Researcher: The target is PqqD, the pyrroloquinoline quinone biosynthesis peptide chaperone from Actinomadura.

Target sequence: MGDHPGRPGQGAGRAGLQVRRAVVAAGRGRARLRAEVNAAEWRPRIRRGIVLRWDGVRESDILLMPERVVVLNPQAGQILRLCDGTRTAADISTILAERFPNAPVATEVPTFLRRIQDQGWFA

Starting minibinder: EEKFFDEKVVFDLPDDKKEIKKIKNKEDIKKFIEKVKKELEKQGIDPEDLIEILEEYLKSLLD

Predicted starting complex, target first:
Amino acid sequence: MGDHPGRPGQGAGRAGLQVRRAVVAAGRGRARLRAEVNAAEWRPRIRRGIVLRWDGVRESDILLMPERVVVLNPQAGQILRLCDGTRTAADISTILAERFPNAPVATEVPTFLRRIQDQGWFA
Amino acid sequence: EEKFFDEKVVFDLPDDKKEIKKIKNKEDIKKFIEKVKKELEKQGIDPEDLIEILEEYLKSLLD
Repeated sequence: MGDHPGRPGQGAGRAGLQVRRAVVAAGRGRARLRAEVNAAEWRPRIRRGIVLRWDGVRESDILLMPERVVVLNPQAGQILRLCDGTRTAADISTILAERFPNAPVATEVPTFLRRIQDQGWFA
Repeated sequence: EEKFFDEKVVFDLPDDKKEIKKIKNKEDIKKFIEKVKKELEKQGIDPEDLIEILEEYLKSLLD
């Protein structure tokens, strides 16, 4: 019965997002709201069989799976460390926009998360 | 290349995708780790930290 994450006050610190969500819930923007809510509903989590670890030699994170080793650049490591199932894709984008205000986070975060999902590396 | 978030596969075990499932004990882990270490060295990749992390991961799979 956790179907009220979108209630007013549940998105603490996201008043602007709450307001837009509440206004659009009037029905006439339903299709557009569903697209935005999908990003607000998706909580990416690294698959249990995949390990994210710091590599001191490369000073970057690595992903370990049974059949491959993947090296991440520093910002990819940061985004994947947020993918623990507790944050929506929208939350992740907000956090990274604050950390990298001059980066194209609005396009790069969704693109990266989709790429990792297509690889099958999210639960 | 120019991606802001980048991931690069630096090692892949294409010749035996089921070898991990055959790992039953610590001796199997050692054999597999030596294979991975040699492959990383062949690619010019320092295996030190990666091998340690991979070994810990494989041990966790036994339990």

Modeller: All structures here are computed models, and the binding outcomes are predictions drawn from them, not measurements.

Researcher: The first step puts K3W, V9F and D46Y into the binder. What happens?

Modeller: Predicted affinity decreases. In the starting design, our reference, binder K3 lies against the like-charged target R115, V9 rests on target R68, and D46 only grazes the target. Three aromatic rings add considerable bulk, but the variant has no reliable placement, so the cause is unclear.

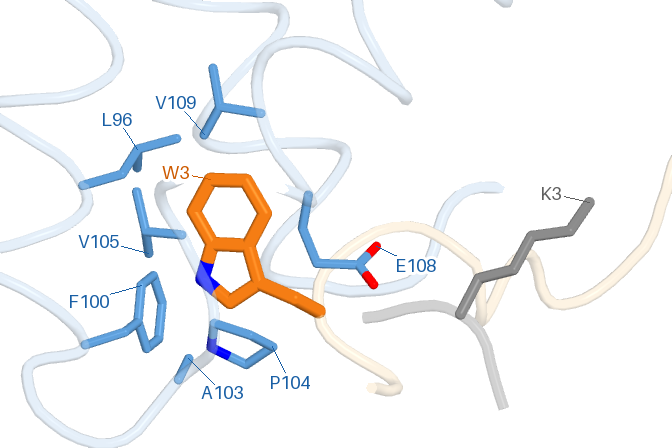
K3W overlaid on the earlier pose near target F100, A103 and E108, with old side chains gray, new ones orange and target residues blue. Only one of the repeated predictions is pictured each time, with dashes for its possible hydrogen bonds; only those that persist from model to model count as bonds in the text.

Researcher: What about D6G with E7M?

Modeller: The modelled interaction is essentially unchanged, so the reference stays. Binder G6 loses side-chain packing on target N73 but keeps the backbone hydrogen bonds. M7 gives up the salt bridge to target R115 and extends its packing to L72, F112 and W121. The added nonpolar contact may offset the lost charge pair.

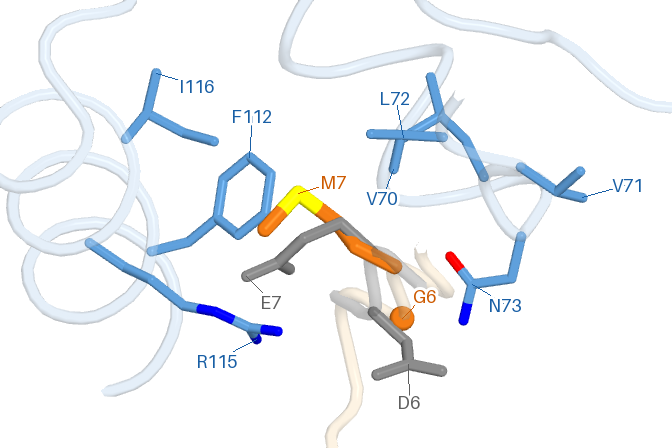
E7M and D6G beside target V70, N73, F112 and R115.

Researcher: How do K8E and E56V fare?

Modeller: The calculation has no real preference, and neither is kept. Binder position 8, in the strand, bonds to target V71 through its backbone, which survives the charge reversal. In the third helix, V56 loses the salt bridge to target R53, suggesting that this pair contributes little.

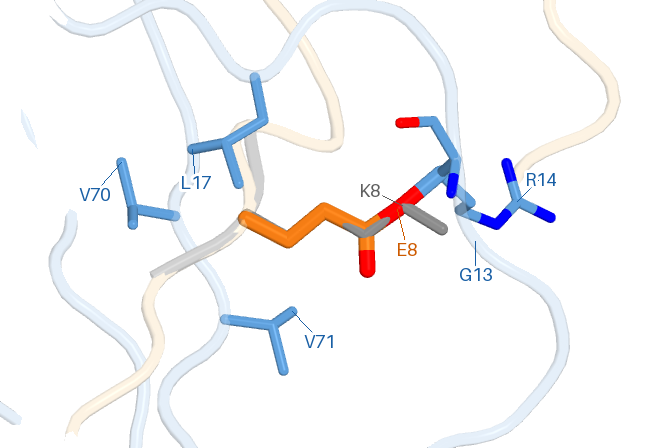
K8E near target V70 and V71.

Researcher: And K3N, I45M and L50V together?

Modeller: Predicted affinity holds about level, leaving the reference in place. Binder N3 removes the like-charge pairing with target R115 but hardly makes contact, and position 45 remains peripheral. The shorter V50 keeps target V69 and loses I62, while binder F4 gains a backbone hydrogen bond to target E108. Small gains and losses may cancel.

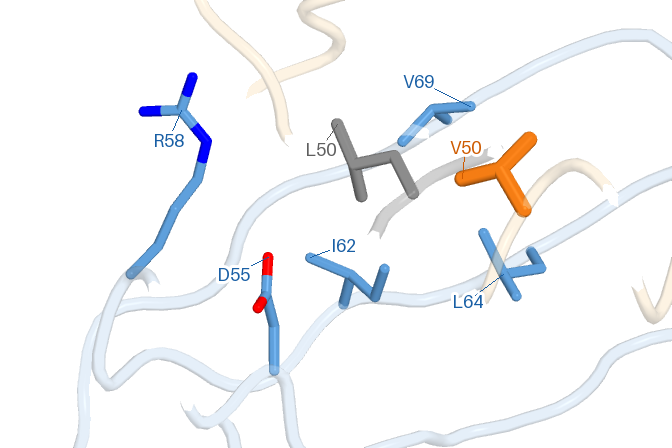
L50V with target I62, L64 and V69.

Researcher: What does the next step, F5S with K8Y, do?

Modeller: The modelled interaction gets much weaker. In the reference, the ring of binder F5 sits among target A76, I79, L96, V109 and F112, a hydrophobic pocket that a small, polar serine could not fill. That is the likelier cause, since K8 relies on its backbone, but the variant has no dependable pose to confirm it.

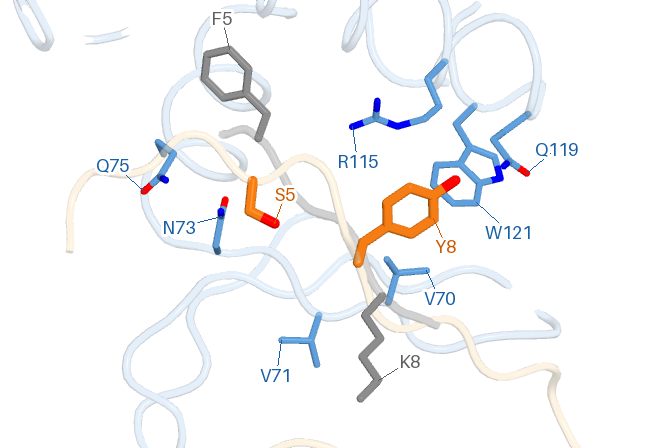
F5S and K8Y overlaid on the earlier pose, near target V71, N73 and Q75.

Researcher: Suppose the mutations are F5K, I20V and I45V.

Modeller: That set is strongly disfavored by the calculation, and its binding mode is uncertain. Lysine is long, but it would bring a charge into the nonpolar pocket of binder F5. The valines shorten I20, which rests on target P66, and the peripheral I45, so they may share the blame.

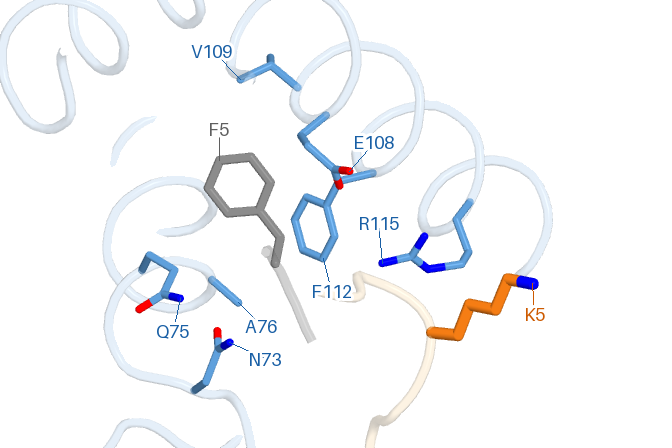
F5K overlaid on the earlier pose, among target A76, V109 and F112.

Researcher: And F5E with I45V?

Modeller: This pair is inferior by the score, again without a trustworthy pose. A carboxylate is costly to bury, and here it would also lie near target E108. Losing the phenylalanine plausibly matters more than the sign of the replacement's charge, though I45V is present again.

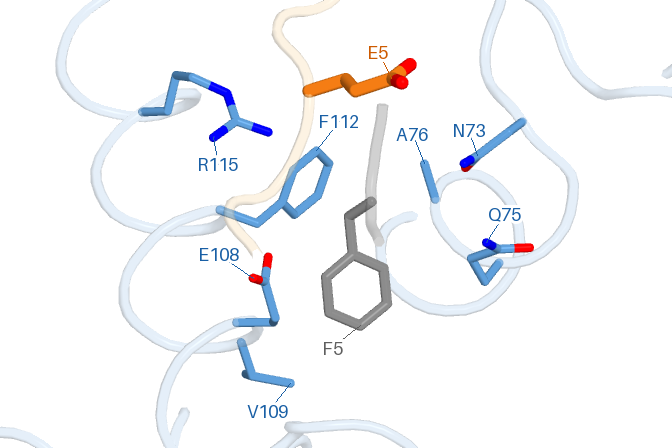
F5E overlaid on the earlier pose, near target A76, E108 and F112.

Researcher: What comes of E7M, V9W and L13F?

Modeller: Predicted affinity increases, and this becomes the reference. The pose shifts. Binder M7 packs on target V70, F112 and W121, and binder D6 takes over the salt bridge to R115. Where V9 touched target R68, W9 packs on V71 and bonds to its backbone. F13 keeps its backbone bond to target E67 and adds packing from P66 through V69, although binder V10 lets go of V69. Broader nonpolar coverage along the target's strand probably helps, but no single mutation can be credited.

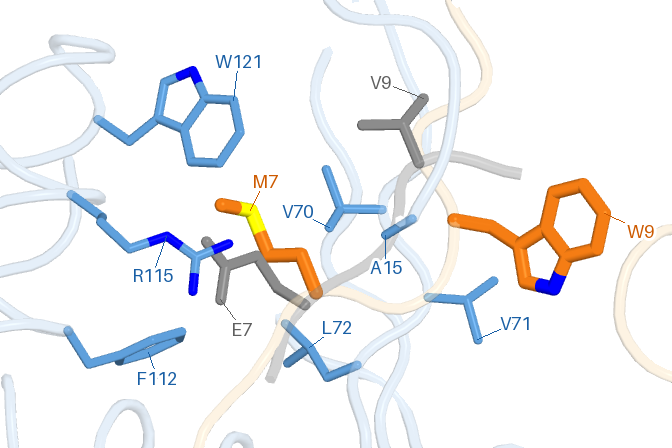
E7M and V9W near target V70, V71, F112 and W121, with the old binder overlaid on the new pose.

Researcher: From there, how do F4Y, F5H and F11V do?

Modeller: They are far inferior by the score. In the reference, binder F4 lies against target F100 and A103, F5 fills its pocket, and F11 pairs with the backbone of target V69. Histidine keeps a ring at position 5, but a smaller, more polar one. It is a reasonable suspect, though the model cannot place this variant with confidence.

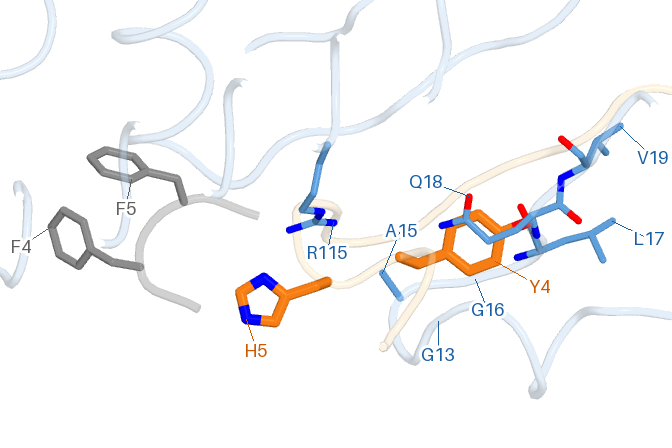
F5H and F4Y overlaid on the earlier pose, with target L17, V19 and R115.

Researcher: What is predicted for D6G with D49E?

Modeller: The modelled interaction gets stronger, so both mutations join the reference. Binder G6 loses the salt bridge to target R115 but keeps its backbone bonds to N73. E49 trades hydrogen bonds to the target's G56 and V57 backbone for packing on D55, despite their like charges. The pose shifts, and binder F5 gains contact with target V105 and a backbone bond to E108. Glycine's flexibility may let the loop settle, but D6G brought no net gain alongside E7M earlier, so context or D49E may matter.

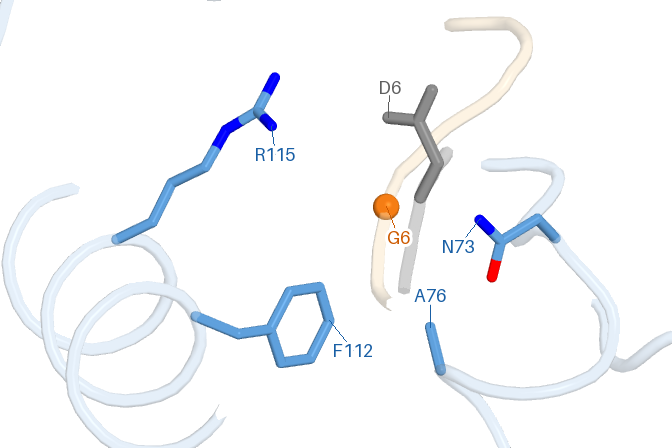
D6G near target N73, A76 and R115.

Researcher: The next step is W9T with E39I.

Modeller: Predicted affinity decreases sharply. Binder W9 packs on target R21 and V71, whereas T9 touches R68 instead and loses the backbone bond to V71. In the second helix, I39 loses the contact E39 had with target L17. The pose moves, and T9 resembles the original valine in its contacts, suggesting that the large ring helps hold the strand in position.

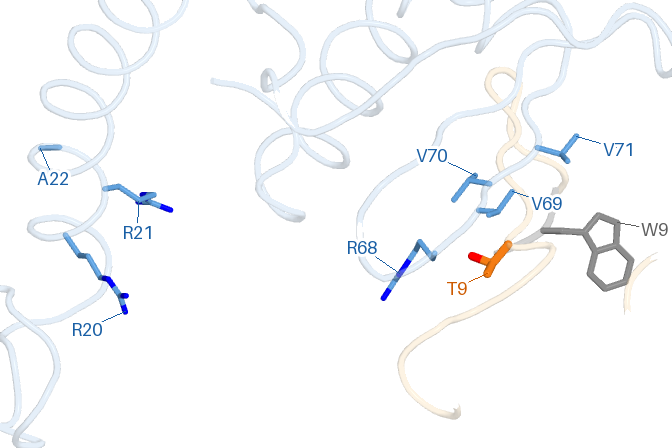
W9T with target R21, R68 and V71.

Researcher: How about F5P and L50F?

Modeller: The calculation disfavors them heavily. Binder P5 still touches target A76, I79 and F112, but cannot reach L96, F100, V105 or V109. Proline also has no backbone NH, and the hydrogen bond to target E108 disappears. F50 moves from target I62 to V51, L64 and M65 as the pose shifts. The partly emptied pocket is a likely cause, though L50F may contribute.

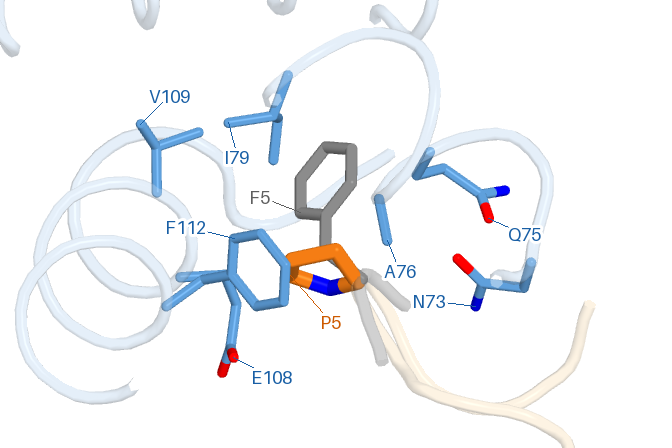
F5P among target A76, I79, V109 and F112.

Researcher: And F4E with K59E?

Modeller: The modelled interaction weakens. Binder E4 only brushes the target, losing the packing F4 had on Q75, F100 and A103 along with its backbone bonds. Neighboring binder F5 also loses target A76 and F100. Position 59 has no lasting target contact either way, so I infer that F4 matters, partly by supporting F5.

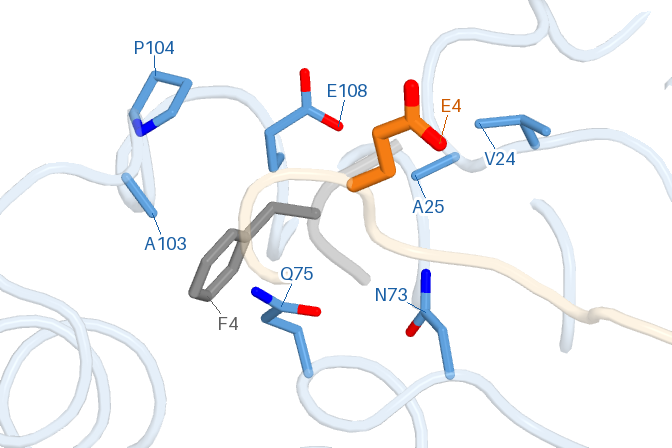
F4E near target N73, Q75, A103 and E108.

Researcher: What follows from F11M and E48Q?

Modeller: The pair is favored by the calculation and carried forward. Binder M11 keeps the backbone bond to target V69 and packs on V19, dropping the ring's packing on V69 and V71. Q48 makes the same contacts with target V57 and R58 as E48 did. Binder V10 gains target R68, and binder F32 gains L17. A flexible methionine may let its neighbors fit better, but the contacts do not clearly explain the gain.

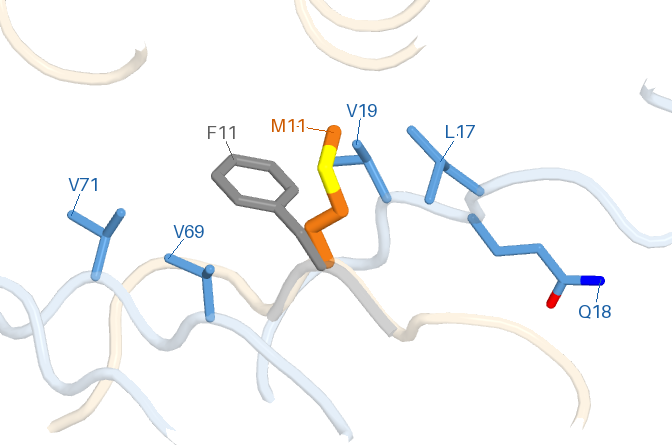
F11M beside target V19, V69 and V71.

Researcher: What about D12L, I45V and L50F?

Modeller: Predicted affinity falls steeply, and no convincing pose emerges. In the reference, binder D12 forms salt bridges with target R20 and R68, which leucine cannot do. Binder L50 now rests on target R58, and I45 is still marginal. The lost charge pairing is a plausible cause, but both other mutations also appeared in earlier disfavored variants.

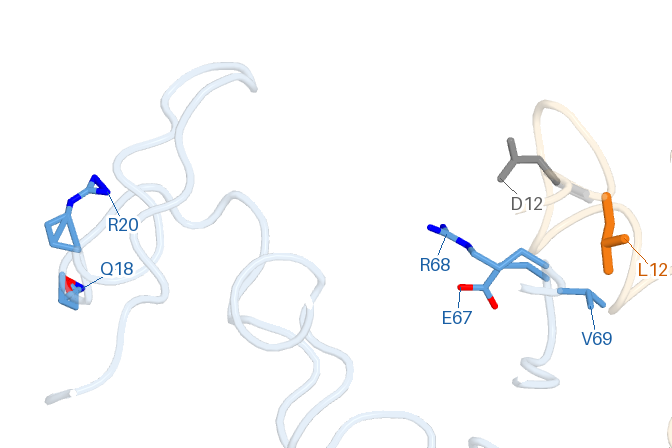
D12L overlaid on the earlier pose, near target Q18, R20 and R68.

Researcher: How does the binder respond to K3E and K8Y?

Modeller: This variant is inferior to the reference by the score. Binder E3 gains a salt bridge to target R115, but puts a negative charge beside target E108, where K3 had packed. Binder F5 loses its backbone bond to E108. Y8 keeps the contacts of K8 and adds target P74, so repulsion at position 3 seems the likelier explanation.

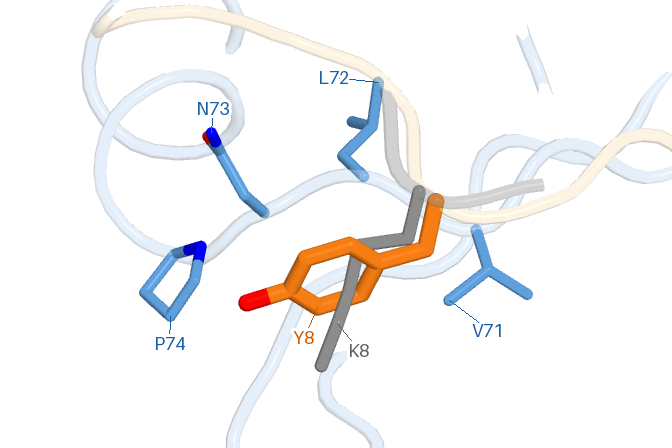
K8Y with target V71, L72, N73 and P74.

Researcher: Which design is best overall?

Modeller: The one carrying D6G, E7M, V9W, F11M, L13F, E48Q and D49E. It is far superior to the start by the score, and its modelled interface is confident.

Final sequence: EEKFFGMKWVMDFPDDKKEIKKIKNKEDIKKFIEKVKKELEKQGIDPQELIEILEEYLKSLLD

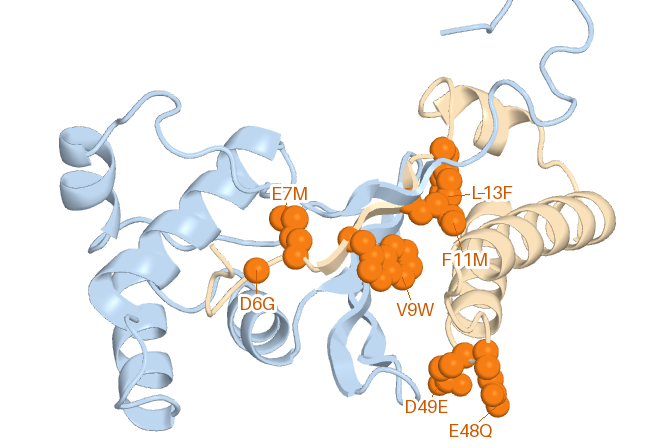
The whole final complex, with the target pale blue, the binder pale orange and side chains that differ from the start as orange spheres.

Researcher: So what does this target want from a binder?

Modeller: The predictions favor phenylalanine at binder position 5, filling the pocket around target I79, L96, V109 and F112, with F4 beside it on F100 and A103. They favor a flexible G6 whose backbone bonds to target N73, then methionine at 7 against V70 and W121.

From position 8 to 13, the favored binder pairs its backbone with target segments Q18 to A22 and E67 to V71. It has a large aromatic at 9, methionine at 11, an acid at 12 for target R20 and R68, and an aromatic at 13. Binder I53 and Y57 add nonpolar packing around target L64, while the salt bridge from binder E56 looked dispensable in the starting design.

The calculations argue against small, polar or charged residues or proline at 5, an acid at 3 or 4, a small side chain at 9, and losing the charge at 12. Because the mutations always came in groups, each of these preferences is an inference.